A tyrosine set in a helix, among aliphatic and acidic side chains, marked the site on the target, PqqD, the peptide chaperone of pyrroloquinoline quinone biosynthesis. The binder was an antibody Fv. All structures, and the effect of every edit on binding, were computed rather than measured.

Target sequence: MTPLSASDILVRPTWARLKHCEIRGQWVLLVPEQVLYPCPTTVEVLERLAAPTRYGAVIDALADEYDAPVDVIEADLSPLVMGLVEQGYVRRVDA

Starting design: VH: QVQLVQSGAEVKKPGASVKVSCKAFGYTFTNSYIHWVRQAPGQGLEWVGWIIPNDGDTNYAQKFQGRVTMTRDTSISTAYMELSRLRSDDTAVYYCARAQGFIRKFDIWGQGTMVTVSS VL: DIQMTQSPSSVSASVGDRVTIACRASESVGIFLNWYQQRPGKAPQLLIYAGKHLESGVPSRFSGSGSGTDFTLTINSLQPEDFATYYCQQMFSPRSTFGGGTKLEIK

Modelled complex:
């Protein structure tokens, strides 16, 4: 599995639908065979990938939002995003 | 003001259960993790487990598997830790702590709840 | 689970001294190592996160270094309020663990 690069372009496939459930007050990810309940960190990533987005830009936006060092955000985020890619909920877009 | 406020001290007999509460103020409860850490008198910090308030998912230290249950009520922004089949070496201060989203750290701690198990 | 070994278990020092506390992980924890200070009767307080980043409001005499398995907390020019117990913690694994603690006592 190729490691993530800040230059990679990522997107959440259109069939993986992220929604906020008003009744339960929680976020859900609707996929063909099941309903998933992503953790808060995963929700923030998935929200930023509704359209093709450079991975470095996602890191920068989260570092700014949390007033946190880029290296800390990247270290926390990269395993989570690689997991989403492996599961098919995030896709690398060919440049 | 962001804070975690815990329930009061408990005195229990061996074999009983205790349920400690941790109420969150000043932030969105479902946007973080709640961890539980204990400290026996004169001893170090011992991690007990975490709960994700959004979906109720948990992870416990192996030592506590089968005796600890962590739950939450998102309507009142409160997490709970229940420890069953208490024994004297469970006497400790029990803390809850918040782990912020992308930053793996306990930035806010509750004040602690002393649980005394005595025969 | 990842085991955290702190050394020394206690240290005696004087105001103005430089003190170094070591923490070693049984396997790599990347950068995900935190340091806490605990004064008697109080909850722990975060000093350093992700190996080297100072928490807001923590004096600059505290510093952290290291990555992987070997980490160090350094206190430059010890102050009276620094006499406390210090704990390292890994948050690399889903199951976090603490070091055994280092008690810093006045000489």
């Amino acid at each position: 599995m190729t490691p993530l690069s800040a230059s990679d372009i990522l997107v959440r496939p259109t069939w993986a639908r992220l929604k906020h459930c008003e009744i339960r007050g929680q976020w859900v990810l609707l996929v063909p065979e099941q309903v998933l309940y992503p953790c808060p960190t995963t929700v923030e990533v998935l929200e930023r990938l509704a359209a093709p987005t450079r991975y470095g830009a996602v890191i920068d936006a989260l570092a700014d939002e949390y007033d946190a060092p880029v290296d800390v955000i990247e270290a926390d985020l990269s395993p989570l995003v690689m997991g989403l890619v492996e599961q098919g909920y995030v896709r690398r877009v060919d440049a | 003001q962001v804070q975690l406020v815990q329930s009061g001290a408990e005195v229990k007999k061996p074999g009983a259960s205790v349920k400690v509460s941790c109420k969150a103020f000043g932030y969105t409860f479902t946007n973080s993790y709640i961890h539980w850490v204990r400290q026996a008198p004169g001893q170090g910090l011992e991690w007990v487990g975490w709960i994700i308030p959004n979906d109720g998912d948990t992870n416990y230290a192996q030592k506590f598997q089968g005796r600890v249950t962590m739950t939450r009520d998102t309507s009142i922004s409160t997490a709970y830790m229940e420890l069953s089949r208490l024994r004297s070496d469970d006497t400790a201060v029990y803390y809850c702590a918040r782990a912020q989203g992308f930053i793996r750290k306990f930035d806010i701690w509750g004040q602690g709840t002393m649980v005394t198990v005595s025969s | 689970d990842i085991q955290m070994t702190q050394s020394p278990s206690s240290v005696s020092a004087s105001v103005g001294d430089r003190v170094t506390i070591a923490c070693r992980a049984s396997e790599s924890v990347g950068i995900f190592l935190n340091w806490y200070q605990q004064r008697p009767g109080k909850a722990p307080q975060l000093l350093i996160y992700a190996g080297k980043h100072l928490e807001s409001g923590v004096p600059s005499r505290f510093s952290g270094s290291g990555s992987g398995t070997d980490f160090t907390l350094t206190i430059n020019s010890l102050q009276p309020e620094d006499f406390a117990t210090y704990y390292c913690q890994q948050m690399f694994s889903p199951r976090s663990t603490f070091g055994g603690g280092t008690k810093l006592e006045i000489k």

Numbering ran sequentially along each chain, with antibody residues marked VH or VL and PqqD residues left unmarked. Each candidate was built from, and compared with, the best design so far, the incumbent.

## Candidate 1

VH Phe102→Leu was paired with VL Phe32→Lys. The VH ring had occupied a pocket formed by Thr41, Glu44, Val45, Leu62, Tyr66 and Leu77, while the VL ring had rested on Ala75 and Asp76. Predicted affinity was lower. No reliable pose emerged, and the two effects could not be separated.

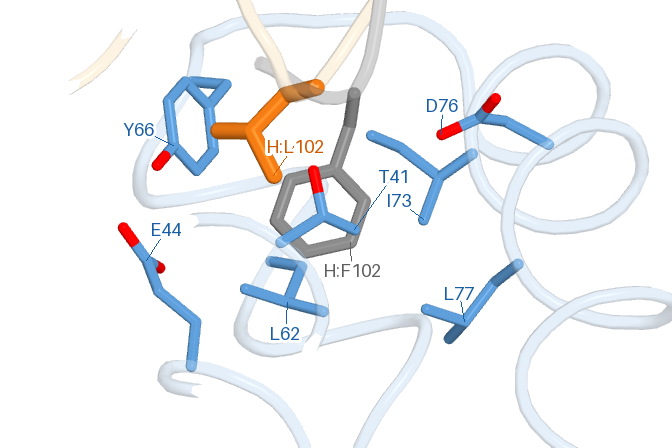
VH Phe102→Leu overlaid on the incumbent's pose near Leu62, Tyr66 and Leu77, with the old side chain gray, the new orange and target residues blue. The close-ups each come from a single predicted structure, whose polar contacts are dashed; the text goes by what most predictions agree on, which may be fewer bonds.

## Candidate 2

VH Thr30→Ser trimmed a CDR-H1 residue that grazed Pro40. The edit was predicted to be harmless but was not retained. Serine made no lasting contact, and VH Asn54 lost its hydrogen bond to the Pro38 backbone, suggesting that neither interaction mattered much.

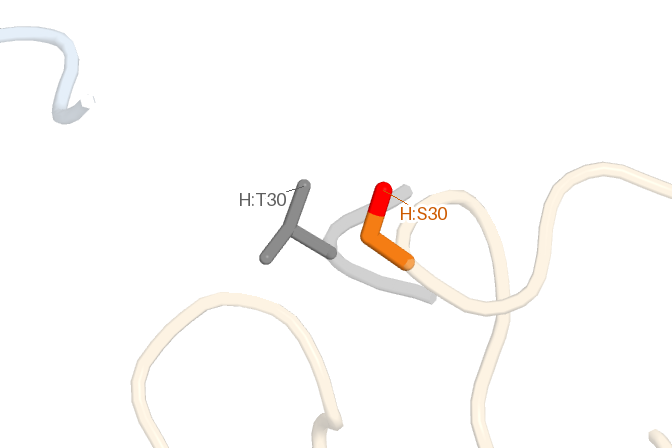
VH Thr30→Ser, with no target residue near enough to show.

## Candidate 3

VH Asn54→Ala accompanied VH Ile103→Val. The asparagine had made backbone-mediated hydrogen bonds with Gln26 and Pro38, and the isoleucine had leaned on Ala68. Predicted affinity was higher, and both edits were carried forward. Alanine only brushed Gly25 and Pro40, and valine skimmed Tyr66, Ala68, Val72 and Ile73. These light contacts did not explain the gain, and neither edit could be credited alone.

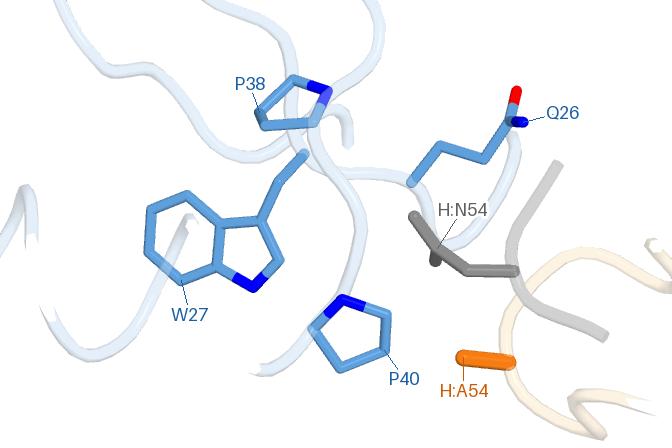
VH Asn54→Ala beside Gln26, Trp27, Pro38 and Pro40.

## Candidate 4

VH Phe102→Tyr and VH Val103→Trp enlarged the pocket residue and its CDR-H3 neighbour, which lay loosely against Tyr66, Ala68, Val72 and Ile73. Together they were predicted to impair binding severely. The complex could not be modelled confidently, although crowding by either side chain was a plausible cause.

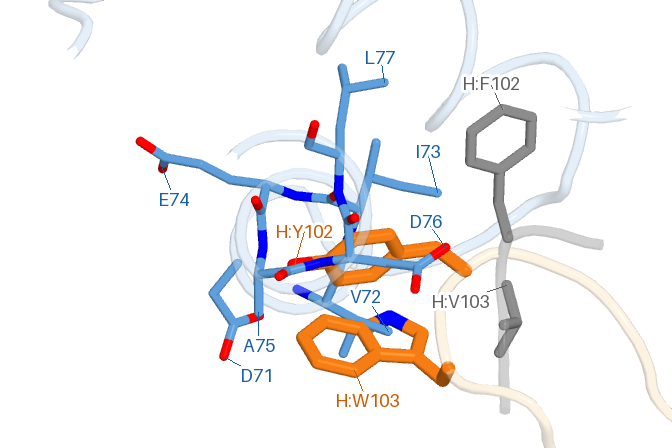
VH Phe102→Tyr and VH Val103→Trp overlaid on the incumbent's pose, alongside Asp71 through Leu77.

## Candidate 5

VL Tyr49→Arg replaced a framework residue lying against Pro69. Predicted affinity was far lower, with no dependable pose. Aromatic rings pack well on proline, and a flexible, charged chain was probably a poor substitute.

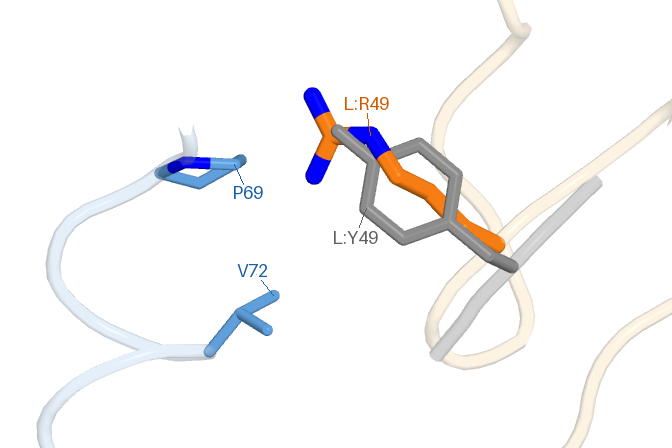
VL Tyr49→Arg overlaid on the incumbent's pose near Pro69 and Val72.

## Candidate 6

VH Asp55→Asn was combined with VL His53→Tyr. The aspartate had scarcely reached Gln26, whereas the histidine had contacted Pro69 and Val72 and hydrogen-bonded to Asp71. The pair was predicted to be very harmful, and the binding mode became uncertain. Disruption of the histidine's contacts was a plausible cause, though not an isolated one.

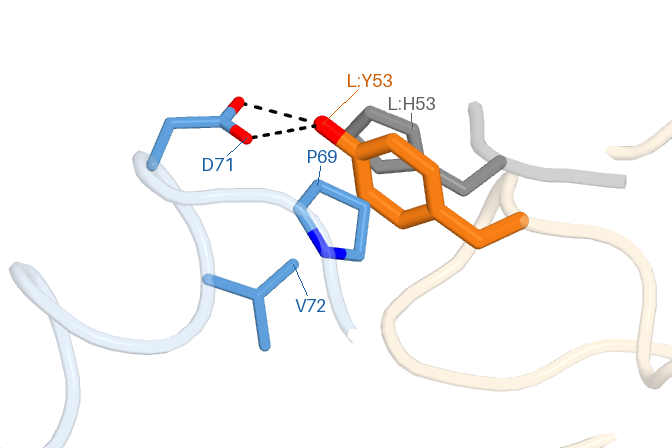
VL His53→Tyr with Pro69, Asp71 and Val72.

## Candidate 7

VL Phe32→Asp put an acid in place of the CDR-L1 ring covering Ala75 and Asp76. It was predicted to impair binding. The new carboxylate sat close to Asp76, so charge repulsion was the likely reason.

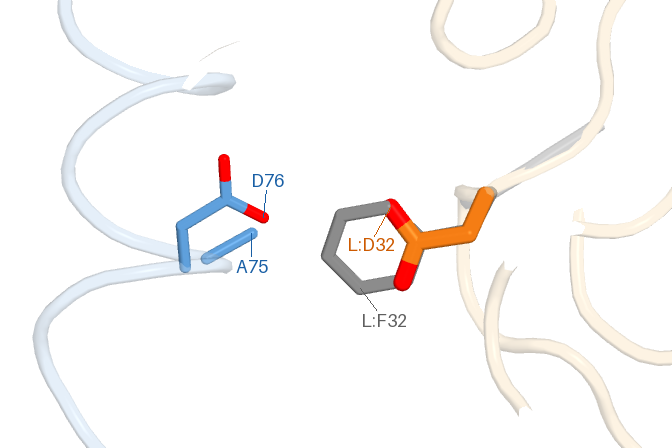
VL Phe32→Asp beside Ala75 and Asp76.

## Candidate 8

VH Gly101→Tyr added a CDR-H3 side chain where glycine had only skirted Thr41 and Asp76. Predicted affinity was far higher, and this candidate became the incumbent. The tyrosine packed against Pro40 and Thr41, while VH Phe102 gained contact with Leu80, and VH Val103 and VL Tyr49 with Val72. The ring probably filled vacant space and seated its neighbours more snugly.

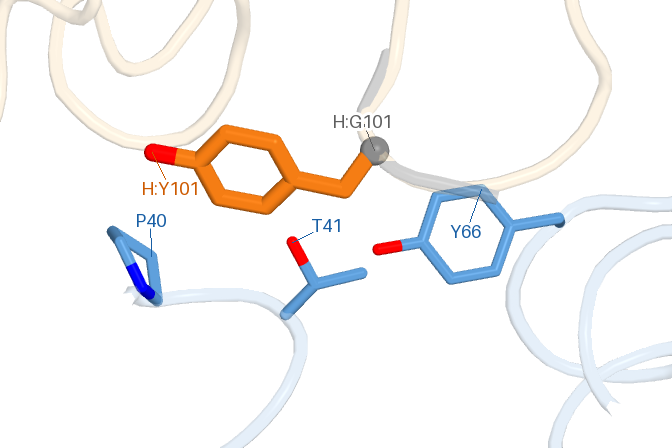
VH Gly101→Tyr with Pro40, Thr41 and Tyr66.

## Candidate 9

VH Phe102→Asn exchanged the ring, then touching Glu44, Leu62, Tyr66, Asp76, Leu77 and Leu80, for an amide. The edit was predicted to be highly harmful. No trustworthy pose resulted, but a short polar side chain presumably could not fill this largely hydrophobic pocket.

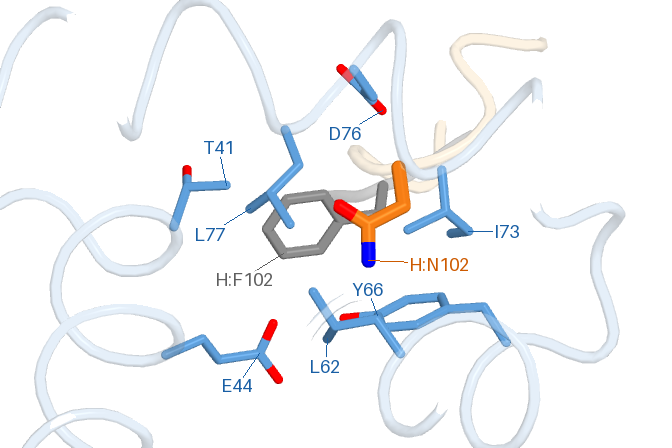
VH Phe102→Asn overlaid on the incumbent's pose near Glu44, Leu62, Tyr66 and Leu77.

## Candidate 10

VL His53→Asn shortened the CDR-L2 residue that met Pro69 and Val72 and hydrogen-bonded to Asp71. Predicted affinity was lower. The antibody adopted a different pose, in which the asparagine had no stable partner. Histidine seemed to combine reach, packing and hydrogen bonding in a way the amide could not.

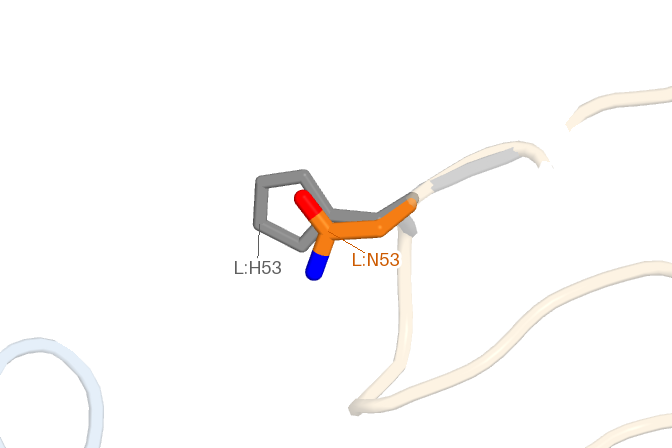
VL His53→Asn, with the incumbent overlaid on the new pose and no target residue near enough to show.

## Candidate 11

VH Phe102→His and VL Phe32→Val altered the pocket ring and the ring over Ala75 and Asp76. Predicted affinity was essentially unchanged, and the incumbent stayed. Histidine packed among Thr41, Leu62, Tyr66 and Asp76 and hydrogen-bonded to Glu44 and Asp76, while valine made no persistent contact. VL Lys52 gained a salt bridge to Asp71, and VH Val103 lost its hold on Val72 and Asp76. Gains and losses may have cancelled, with a polar ring suiting the pocket's acidic rim.

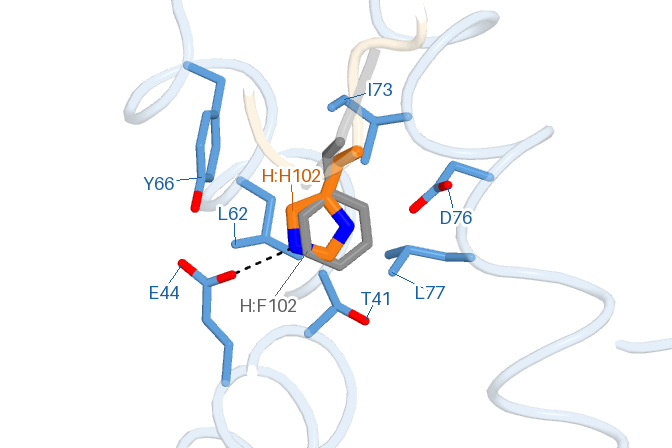
VH Phe102→His among Thr41, Glu44, Leu62, Tyr66 and Asp76.

## Candidate 12

VH Asn31→Lys placed a positive charge at a CDR-H1 position with no regular target contact. It was predicted to improve binding and was kept. The lysine formed a salt bridge with Glu44, probably the source of the gain. Nearby, VH Asp55 reached Pro40, VH Tyr101 reached Tyr66, VH Phe102 traded Leu80 for Val45, and VH Val103 released Val72 and Asp76.

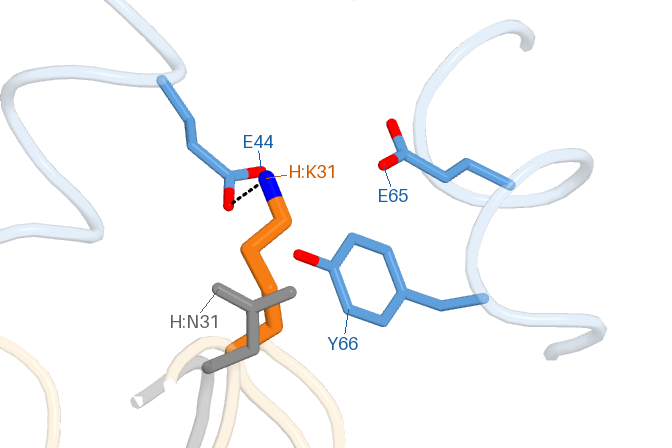
VH Asn31→Lys with Glu44, Glu65 and Tyr66.

## Candidate 13

VL Tyr49→Phe removed the hydroxyl from the ring against Pro69. The edit was predicted to be harmless and was not adopted. Phenylalanine contacted Pro69 and Val72, implying that the ring was the useful part.

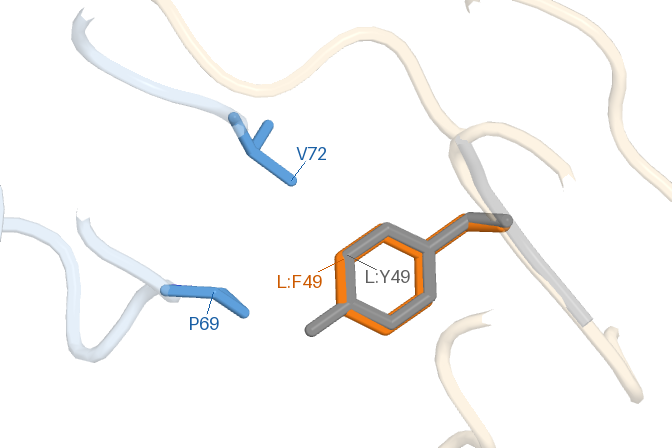
VL Tyr49→Phe beside Pro69 and Val72.

## Candidate 14

VH Tyr101→Ile came with VL Phe32→Val. The tyrosine had covered Pro40, Thr41 and Tyr66, and the phenylalanine Ala75 and Asp76. Predicted affinity was much lower. Isoleucine touched Pro40, Glu44 and Tyr66, valine stayed out of steady contact, and VH Asp55 left Pro40. Since candidate 11 had tolerated the same valine, loss of the tyrosine was the likelier cause, although the backgrounds differed.

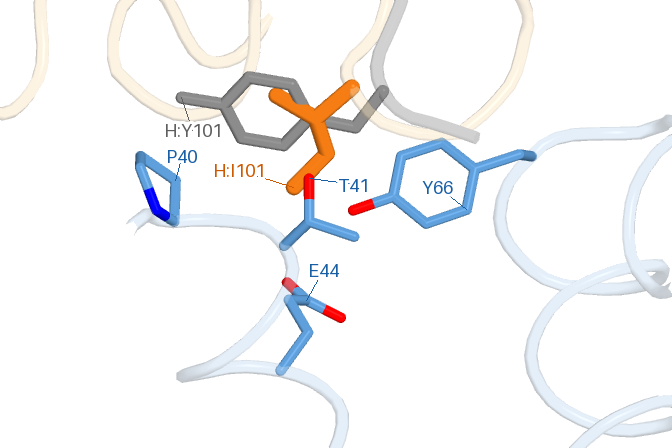
VH Tyr101→Ile with Pro40, Thr41, Glu44 and Tyr66.

## Candidate 15

VH Phe102→Asn was applied to the newer incumbent, whose ring contacted Thr41, Glu44, Val45, Leu62, Tyr66 and Leu77. It was again predicted to impair binding greatly. Asparagine retained only Tyr66, and VH Tyr101 slipped off Thr41, consistent with an underfilled pocket.

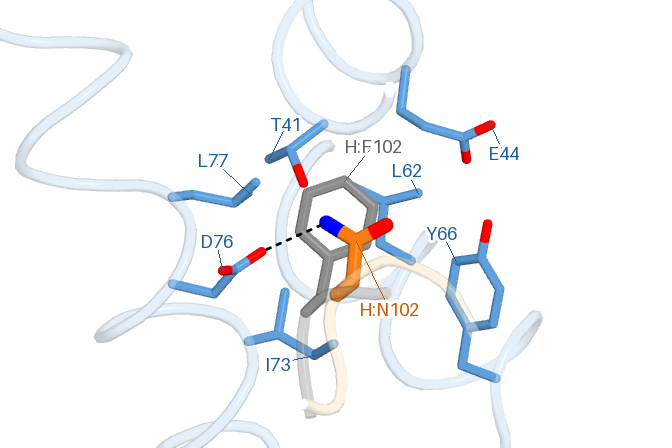
VH Phe102→Asn among Thr41, Glu44, Leu62, Tyr66 and Leu77.

## Candidate 16

VH Lys31→Glu reversed the charge of the residue paired with Glu44. The edit was predicted to be harmful. Glutamate found no steady partner, and the neighbouring shifts of candidate 12 were undone. Loss of the salt bridge was the simplest explanation.

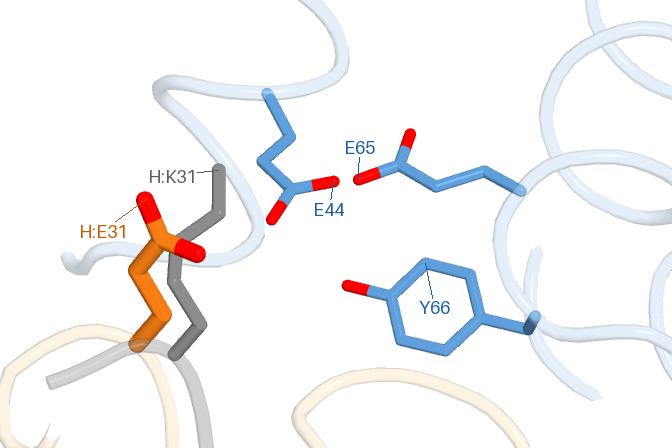
VH Lys31→Glu with Glu44, Glu65 and Tyr66.

## The best design and what the predictions favored

Candidate 12 ranked highest, with predicted affinity far above that of the start. It carried VH Asn31→Lys, VH Asn54→Ala, VH Gly101→Tyr and VH Ile103→Val, with VL unchanged.

Final design: VH: QVQLVQSGAEVKKPGASVKVSCKAFGYTFTKSYIHWVRQAPGQGLEWVGWIIPADGDTNYAQKFQGRVTMTRDTSISTAYMELSRLRSDDTAVYYCARAQYFVRKFDIWGQGTMVTVSS VL: DIQMTQSPSSVSASVGDRVTIACRASESVGIFLNWYQQRPGKAPQLLIYAGKHLESGVPSRFSGSGSGTDFTLTINSLQPEDFATYYCQQMFSPRSTFGGGTKLEIK

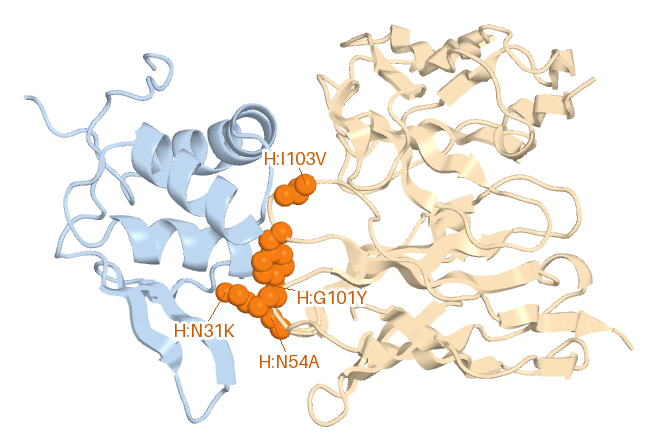
The final complex, with PqqD pale blue, the antibody pale orange and side chains differing from the start as orange spheres.

The predictions favored an interface centred on CDR-H3 rings: tyrosine at VH 101 across Pro40, Thr41 and Tyr66, and phenylalanine at VH 102 in the pocket lined by Leu62, Tyr66 and Leu77. Histidine was tolerated in that pocket as part of a paired edit. Positive charges suited the acidic rim, with VH Lys31 meeting Glu44 and VH Arg104, which was never varied, meeting Asp76. Alanine at VH 54 and valine at VH 103 were favored as a pair.

On the VL side, the predictions preferred an aromatic ring at VL 49 against Pro69 and histidine at VL 53 beside Asp71. They disfavored acids at VH 31 or VL 32, asparagine at VH 102 or VL 53, arginine at VL 49, and joint enlargement of VH 102 and VH 103.